# Reading a nanobody interface on a MoaD/ThiS family protein

A lysine projected from a helix of the target, its positive charge set between two nearby acidic residues. It marked one edge of the nanobody's site on a MoaD/ThiS family protein from Rheinheimera. All structures and binding effects here were computed rather than measured, and may be mistaken.

Target sequence: MNQAPVTEVLFFASLREAMQIGNLKLTLTKPVEVKDLILMIAGQSALFAAALTERELLVAINEQLASQQSMVQPGDTIALFPPVTGG

Starting nanobody (VHH) sequence: QVQLQESGGGLVQAGGSLRLSCAASGTIFRGRTMGWYRQAPGKERELVAGISDSGFPAYADSVKSRFTISRDNAKNTVYLQMNSLKPEDTAVYYCAAFRILSTSGRYWGQGTQVTVSS

In silico complex, binder last:
């Protein structure tokens, strides 16, 4: 039985500081929506839950901007980062 | 006015079970992730289980296989079935409704106490 490919989630800027790590590696066995992936990560610790649920964030999948409903395939690279606050 | 209402908490012996319920209005429930968080004395609040509006459940590692989250979209209600309870599960359990990646439109219940005695 083959192992599922590694999916990597990258954290940038103030999110990286709040997460206290720059990335996570996950093994997904099937496609999941971005919102469900984030929920899985938020469940790993109180620190992650606070960091991921207390700020506005943008998401990119394989360097293409995406939404919380976008599908993540096993092996994708996901970037999470705060929006530019130039307002 | 209460926008999320938890019920089902109480005192139970280790190894026992409890089922928590959280009722919401349709405007709060629809399109949102529903989550159960818990906070024990002296600890930070942690996500216990969540279920997206598409029905995908996720669990903290500490409760995986023992707890089951489900949602009834017709009744705007989320449930947490807690089996094989341990003293370390003792906490105030909070229902939450939120959208992933956004800070707007987040709601919290008042909490329900779960106490697991040895």
């Amino acid at each position: 039985m083959n192992q599922a490919p590694v999916t990597e989630v990258l954290f940038f800027a103030s999110l990286r500081e709040a997460m206290q790590i720059g990335n996570l590696k996950l093994t997904l066995t099937k496609p999941v929506e971005v919102k469900d992936l984030i929920l899985m990560i938020a469940g790993q610790s109180a620190l992650f839950a606070a960091a991921l649920t207390e700020r506005e964030l943008l998401v990119a999948i394989n360097e293409q901007l995406a939404s919380q409903q976008s599908m993540v395939q096993p092996g994708d690279t996901i970037a999470l980062f705060p929006p530019v606050t130039g307002g | 006015q209460v926008q999320l209402q938890e019920s089902g908490g109480g005192l139970v012996q280790a190894g026992g079970s409890l089922r928590l319920s959280c009722a919401a209005s349709g405007t709060i429930f629809r399109g949102r992730t529903m989550g159960w968080y818990r906070q024990a004395p002296g600890k930070e609040r942690e996500l216990v289980a969540g279920i997206s509006d598409s029905g995908f459940p996720a669990y903290a590692d500490s409760v995986k296989s023992r707890f089951t989250i489900s949602r009834d979209n017709a009744k705007n209600t989320v449930y947490l079935q807690m089996n094989s309870l341990k003293p370390e599960d003792t906490a105030v359990y909070y229902c939450a409704a939120f959208r992933i990646l956004s800070t707007s439109g987040r709601y919290w219940g008042q909490g329900t106490q779960v106490t697991v005695s040895s």

Numbering ran sequentially along each chain, without an antibody scheme. That lysine, target Lys35, and its neighbors Glu33 and Asp36 faced the binder's CDR2 loop. CDR3 reached target Ile38, Leu57 and Val59, along with the stretch from Thr53 to Glu56. Each design was made from the best one so far, called the reference, and compared with it.

## 1. p.Ser52Gly

In CDR2, Ser52 rested against target Lys35 and hydrogen-bonded to Asp36. Removing its side chain was computed to be unfavorable. Glycine only grazed target Leu39, and binder Ser54 lost its hydrogen bond to target Glu33. The serine hydroxyl probably helped position the loop against the helix.

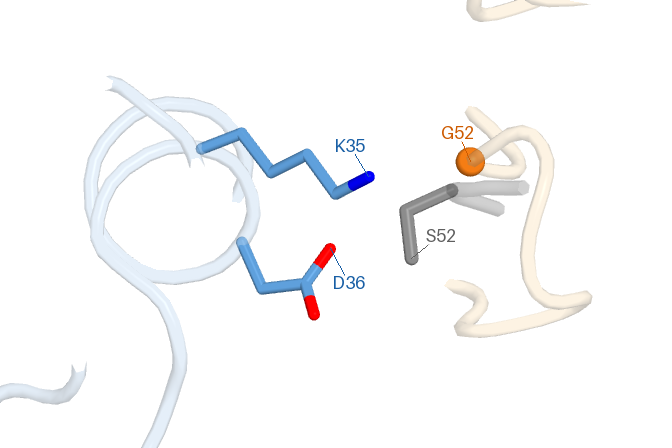
The p.Ser52Gly replacement, with the old side chain in gray, the new residue in orange, and target Lys35 and Asp36 in blue. Here and below, any dashes link polar atoms that lie close in one sampled model; a bond that most other predictions lack is treated as absent in the text.

## 2. p.Phe56Tyr

Phe56 of CDR2 lay against target Asp36 and Met40. Adding a hydroxyl to its ring was computed to be about neutral, and the reference stayed. Tyrosine kept the Asp36 contact but not the one with Met40, suggesting that the latter contributed little.

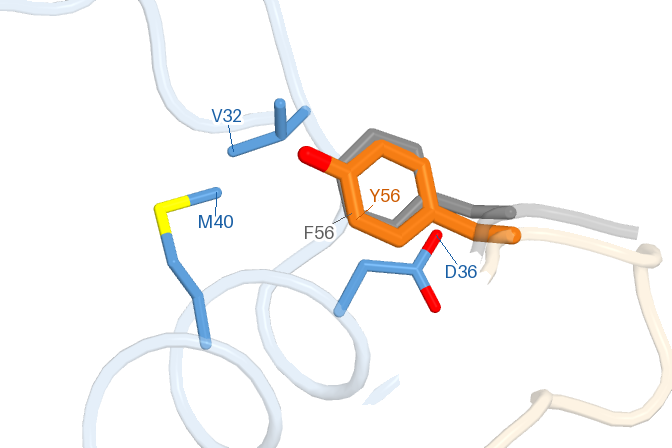
The p.Phe56Tyr replacement beside target Val32, Asp36 and Met40.

## 3. p.Gly50Leu + p.Ser52Ala

Two CDR2 residues changed: Gly50, which scarcely reached target Leu39, and Ser52, the partner of target Lys35 and Asp36. The pair was computed to be unfavorable. Leucine settled against Leu39, but alanine could not hydrogen-bond to Asp36, and the bond from binder Ser54 to target Glu33 disappeared. Added hydrophobic contact apparently did not repay the polar losses, although neither replacement was tested alone.

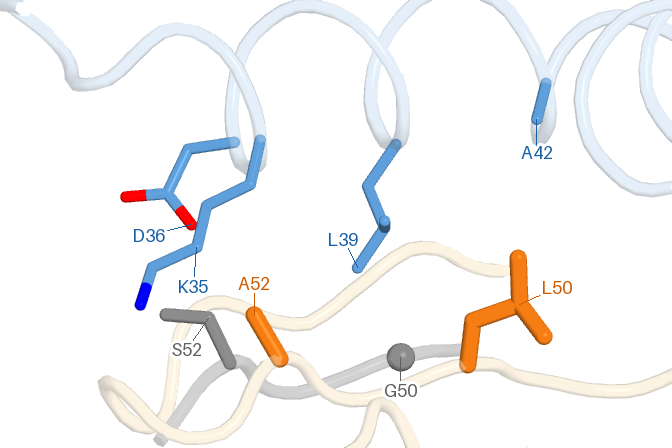
The p.Gly50Leu + p.Ser52Ala replacements with target Lys35, Asp36, Leu39 and Ala42.

## 4. p.Asp53Val

Asp53 in CDR2 formed a salt bridge with target Lys35. Valine in its place was computed to be strongly unfavorable. It hardly met the lysine, and binder Ser54 lost its bond to target Glu33. A hydrocarbon side chain offered the lysine neither a countercharge nor a hydrogen-bond acceptor, which likely explained the cost.

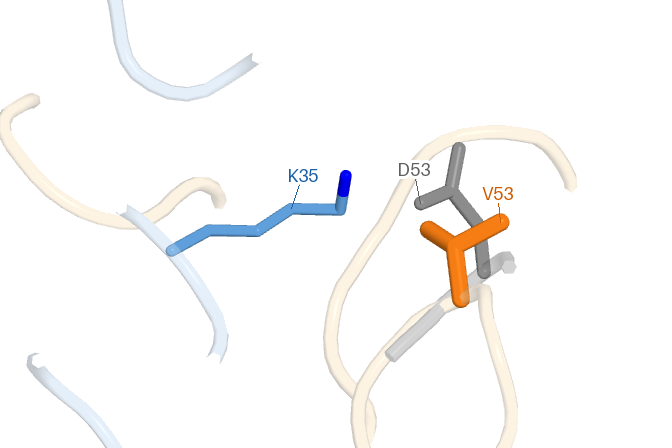
The p.Asp53Val replacement next to target Lys35.

## 5. p.Thr103Ser

Thr103 of CDR3 leaned on target Arg55 and Glu56, making both backbone and side-chain hydrogen bonds to Glu56. Trimming its methyl group was computed to be favorable, and this design became the reference. Serine retained both bonds and the Arg55 contact, with less packing against Glu56. The smaller residue may have fitted more easily, but the contacts did not clearly explain the gain.

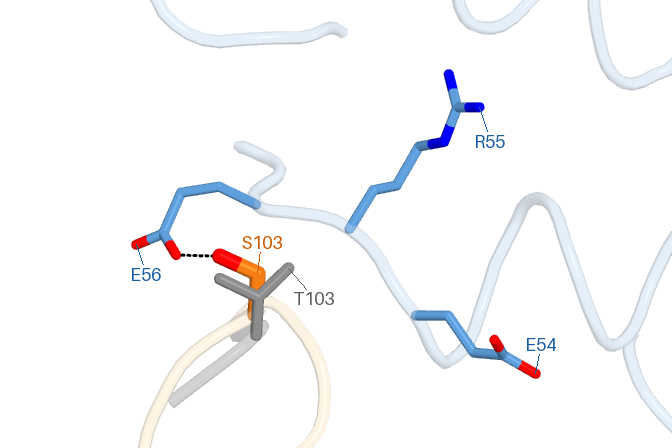
The p.Thr103Ser replacement alongside target Glu54, Arg55 and Glu56.

## 6. p.Ile100Met

In the reference, Ile100 of CDR3 nestled against target Lys35, Ile38 and Leu39. The effect of methionine was computed to be highly unfavorable. No reliable bound arrangement emerged, so its contacts could not be read. The helix surface may have needed the compact, branched shape of isoleucine rather than a longer, flexible chain.

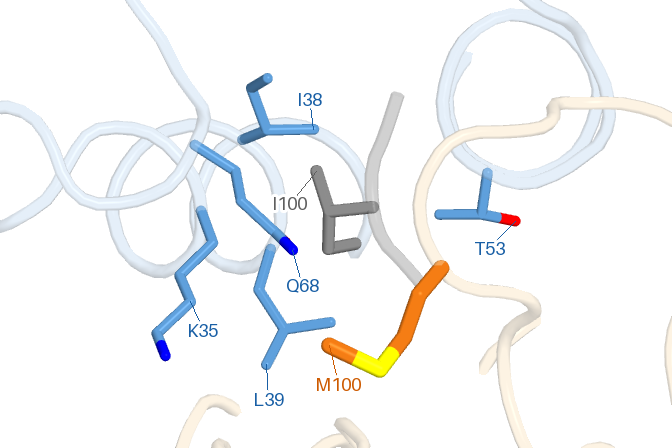
The p.Ile100Met variant laid onto the reference pose, with target Lys35, Ile38, Leu39, Thr53 and Gln68.

## 7. p.Ser52Gln + p.Arg99Asn

Binder Ser52 engaged target Lys35 and Asp36, whereas Arg99 in CDR3 merely brushed target Gln68. Together, the replacements were computed to be strongly unfavorable, and the nanobody could not be placed with confidence. Glutamine might have been too long for the serine's space, but an effect of losing the arginine could not be excluded.

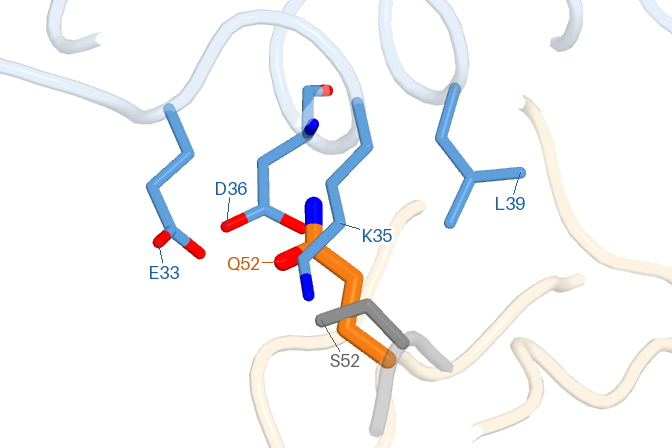
The p.Ser52Gln replacement, with the variant overlaid on the reference pose near target Glu33, Lys35, Asp36 and Leu39.

## 8. p.Tyr59Phe + p.Leu101Ile

Tyr59 of CDR2 lightly touched target Gly43. Leu101 of CDR3 sat among target Ile38, Leu57, Val59 and Gln68, sharing a backbone hydrogen bond with Leu57. This design was computed to be very unfavorable.

Both new residues kept those contacts. Elsewhere, binder Glu46 left target Ala46, and binder Ser103 lost its backbone bond to target Glu56. Binder Leu47 gained contact with target Ala49, while binder Ser54 switched from target Glu33 to Asp36. Isoleucine branches closer to the backbone and may have disturbed the fit, but the two replacements were not separated.

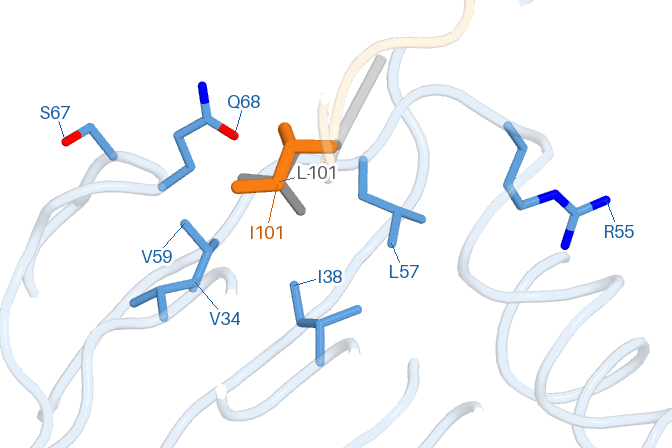
The p.Leu101Ile replacement amid target residues including Ile38, Leu57, Val59 and Gln68.

## 9. p.Leu101Tyr

Binder Leu101 now changed alone, in its largely hydrophobic surroundings of target Ile38, Leu57 and Val59. Tyrosine there was computed to be strongly unfavorable. The prediction gave no dependable complex. A bulky ring with a polar tip probably could not occupy a space that suited leucine.

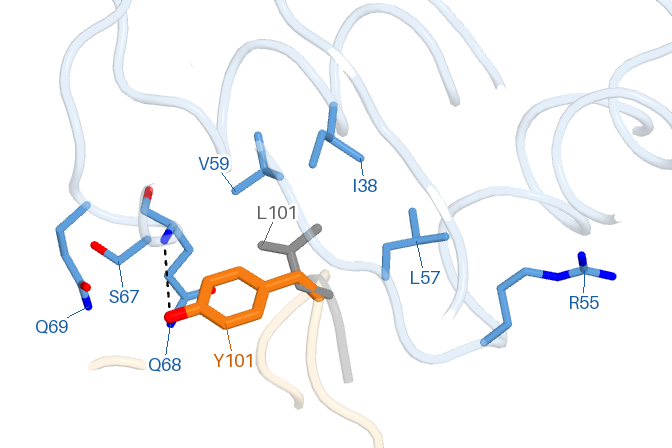
The p.Leu101Tyr replacement with target residues including Ile38, Leu57, Val59 and Gln68.

## 10. p.Asp53Met

Binder Asp53, the salt-bridge partner of target Lys35, was exchanged for methionine. The exchange was computed to be highly unfavorable. Only a glancing contact with the lysine remained, and binder Ser54 no longer bonded to target Glu33. Since flexible methionine fared like branched valine, missing polarity seemed a likelier cause than shape.

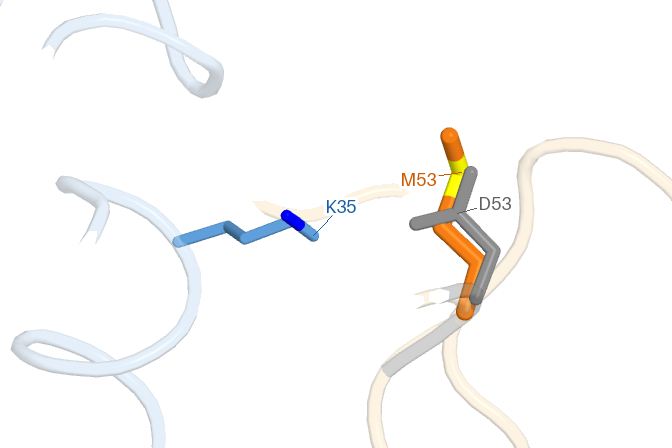
The p.Asp53Met replacement beside target Lys35.

## 11. p.Arg106Lys

Arg106 in CDR3 donated a hydrogen bond to the backbone of target Thr53. Lysine, carrying the same charge, was computed to be unfavorable. It formed a salt bridge with target Glu54 instead, while binder Ser54 lost its bond to target Glu33. The arginine's directional hold on the backbone was perhaps worth more than the new ion pair.

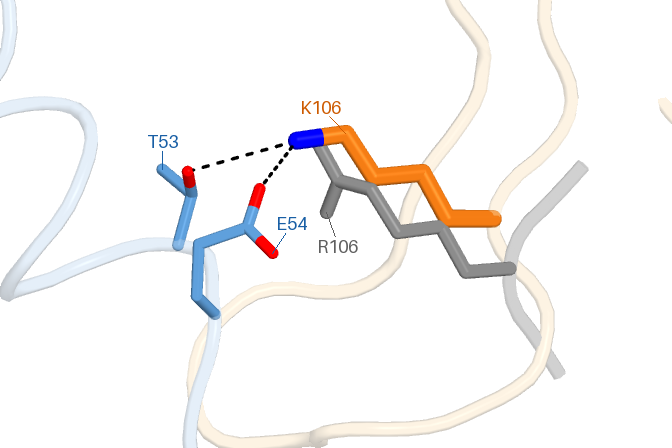
The p.Arg106Lys replacement near target Thr53 and Glu54.

## 12. p.Phe56Leu + p.Tyr59Asp

Within CDR2, Phe56 contacted target Asp36 and Met40, and Tyr59 skimmed target Gly43. Replacing both was computed to be favorable, giving a new reference that also carried Ser103.

Leu56 kept the Asp36 contact, while Asp59 had no lasting partner on the target. Just beyond it in the framework, Ala60 now met target Gly43, and binder Asp61 made a backbone-to-backbone hydrogen bond with that glycine. Binder Ser54 moved its bond from target Glu33 to Asp36. The smaller side chains may have let this segment approach the helix more closely, though neither could be credited alone.

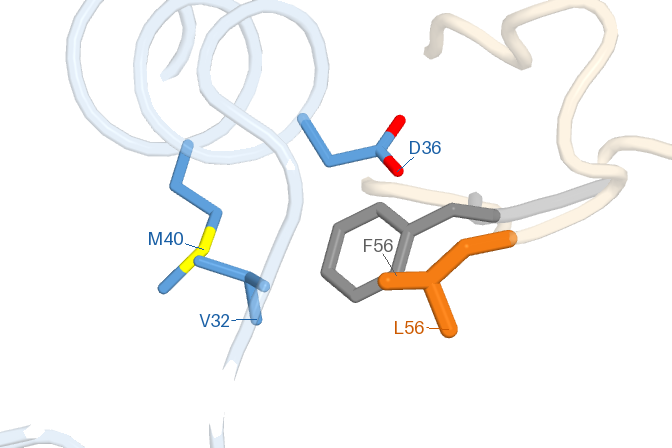
The p.Phe56Leu replacement with target Val32, Asp36 and Met40.

## 13. p.Ser52Glu

Binder Ser52 still touched target Lys35 and hydrogen-bonded to Asp36. Introducing glutamate was computed to be strongly unfavorable. It gained a salt bridge to Lys35 and contact with target Leu39, but brought its negative charge close to Asp36, which also lost its bond from binder Ser54. Repulsion and the loss of both serine bonds likely outweighed the new attraction.

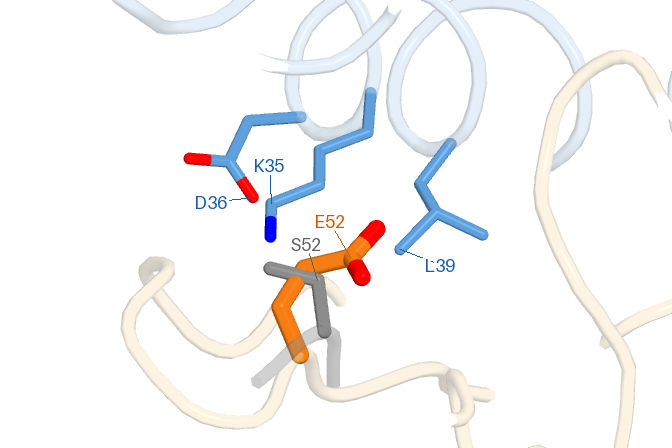
The p.Ser52Glu replacement among target Lys35, Asp36 and Leu39.

## 14. p.Ser54Arg

Ser54 of CDR2 hydrogen-bonded to target Asp36 in the reference. With arginine at this position, the outcome was computed to be very unfavorable. The long side chain only grazed target Glu33 and Lys35 and formed no salt bridge. A short, well-placed hydroxyl apparently served better than a positive charge that was merely near acidic residues.

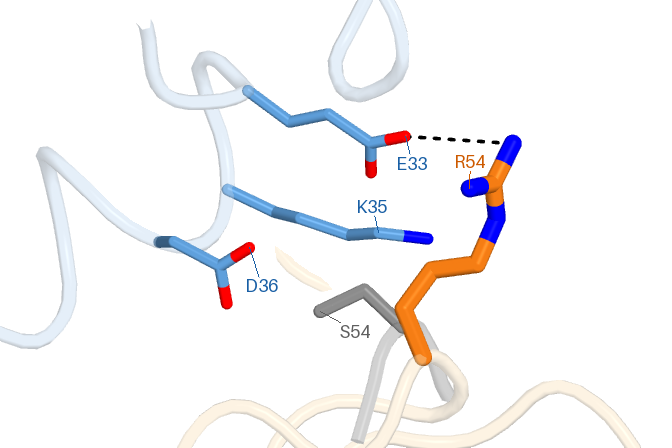
The p.Ser54Arg replacement near target Glu33, Lys35 and Asp36.

## 15. p.Ser52Arg + p.Ser102Trp

Two binder serines were enlarged: Ser52, against target Lys35 and Asp36, and Ser102 in CDR3, in faint contact with target Arg55 and Glu56. The combination was computed to be highly unfavorable. No trustworthy placement of the nanobody was found. Crowding was plausible at either position, and the cause remained unresolved.

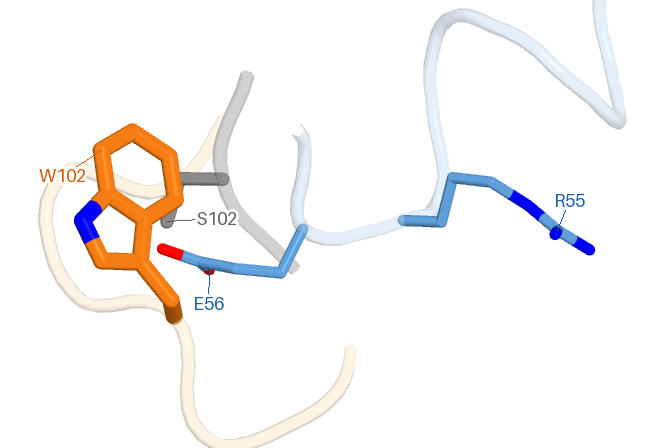
The p.Ser102Trp replacement, with the variant superimposed on the reference pose beside target Arg55 and Glu56.

## 16. p.Asp53Ser + p.Ala58Tyr

In CDR2, Asp53 paired with target Lys35, and Ala58 rested on target Leu39. The net effect was computed to be roughly neutral, so the reference was retained. Ser53 hydrogen-bonded to the lysine, and Tyr58 spread across target Asp36, Leu39 and Met40, while binder Leu56 lost its Asp36 contact. Serine may have preserved enough of the polar interaction that valine and methionine lacked, or tyrosine may have offset a loss.

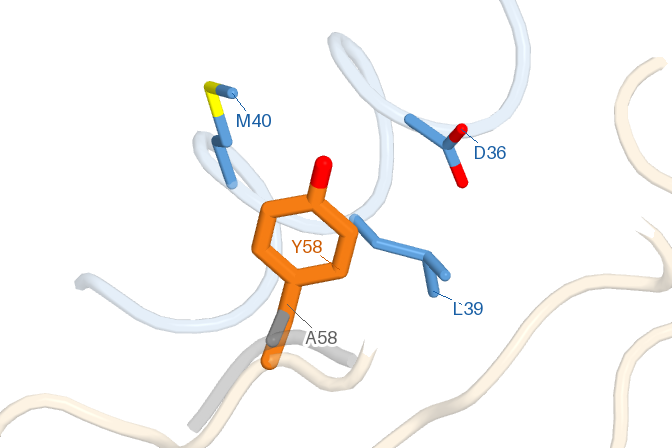
The p.Ala58Tyr replacement with target Asp36, Leu39 and Met40.

## 17. p.Ser54Asp

The hydroxyl of binder Ser54, bonded to target Asp36, gave way to a carboxylate. This was computed to be strongly unfavorable. Aspartate found no stable target contact, the nanobody shifted, and binder Ala58 came away from target Leu39. Losing a hydrogen-bond donor while adding negative charge near an acidic patch probably drove the shift.

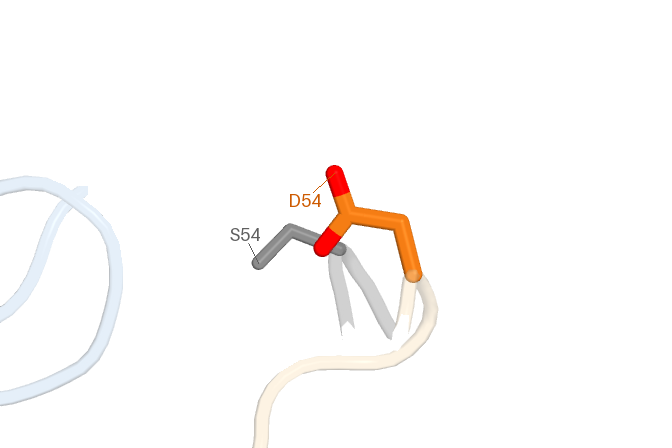
The p.Ser54Asp replacement, with the old binder laid onto the new pose and no target residue close enough to draw.

## The resulting design and its lessons

Design 12 was the best overall, carrying p.Phe56Leu + p.Tyr59Asp + p.Thr103Ser. Relative to the start it was computed to be favorable, and its interface was predicted with confidence.

Final nanobody sequence: QVQLQESGGGLVQAGGSLRLSCAASGTIFRGRTMGWYRQAPGKERELVAGISDSGLPADADSVKSRFTISRDNAKNTVYLQMNSLKPEDTAVYYCAAFRILSSSGRYWGQGTQVTVSS

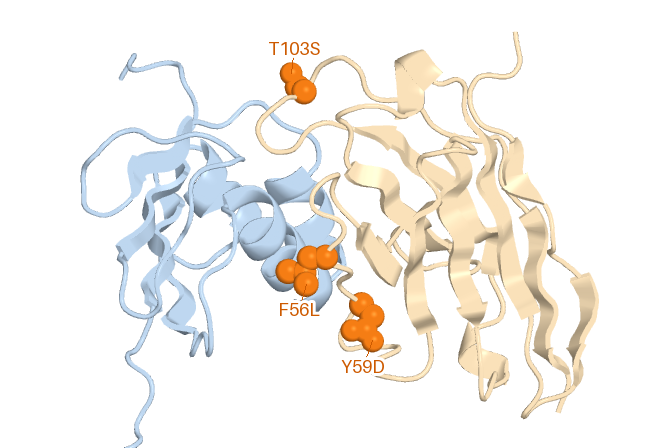
The whole final complex, with the target pale blue, the binder pale orange, and side chains that differ from the start as orange spheres.

In CDR2, the predictions favored short polar side chains facing target Lys35 and Asp36: serines at 52 and 54, and aspartate at 53, where serine was tolerated alongside Tyr58. In CDR3, they favored Ile100 and Leu101 against the hydrophobic surface of target Ile38, Leu39, Leu57 and Val59. Serine was preferred at binder position 103, beside target Glu56, and arginine at 106 for the backbone of target Thr53.

Binder positions 56 and 59 left room for change, with leucine and aspartate favored as a pair. The predictions argued against removing the hydroxyl at 52, placing charges at 52 or 54, making 53 nonpolar, or reshaping the side chains at 100 and 101.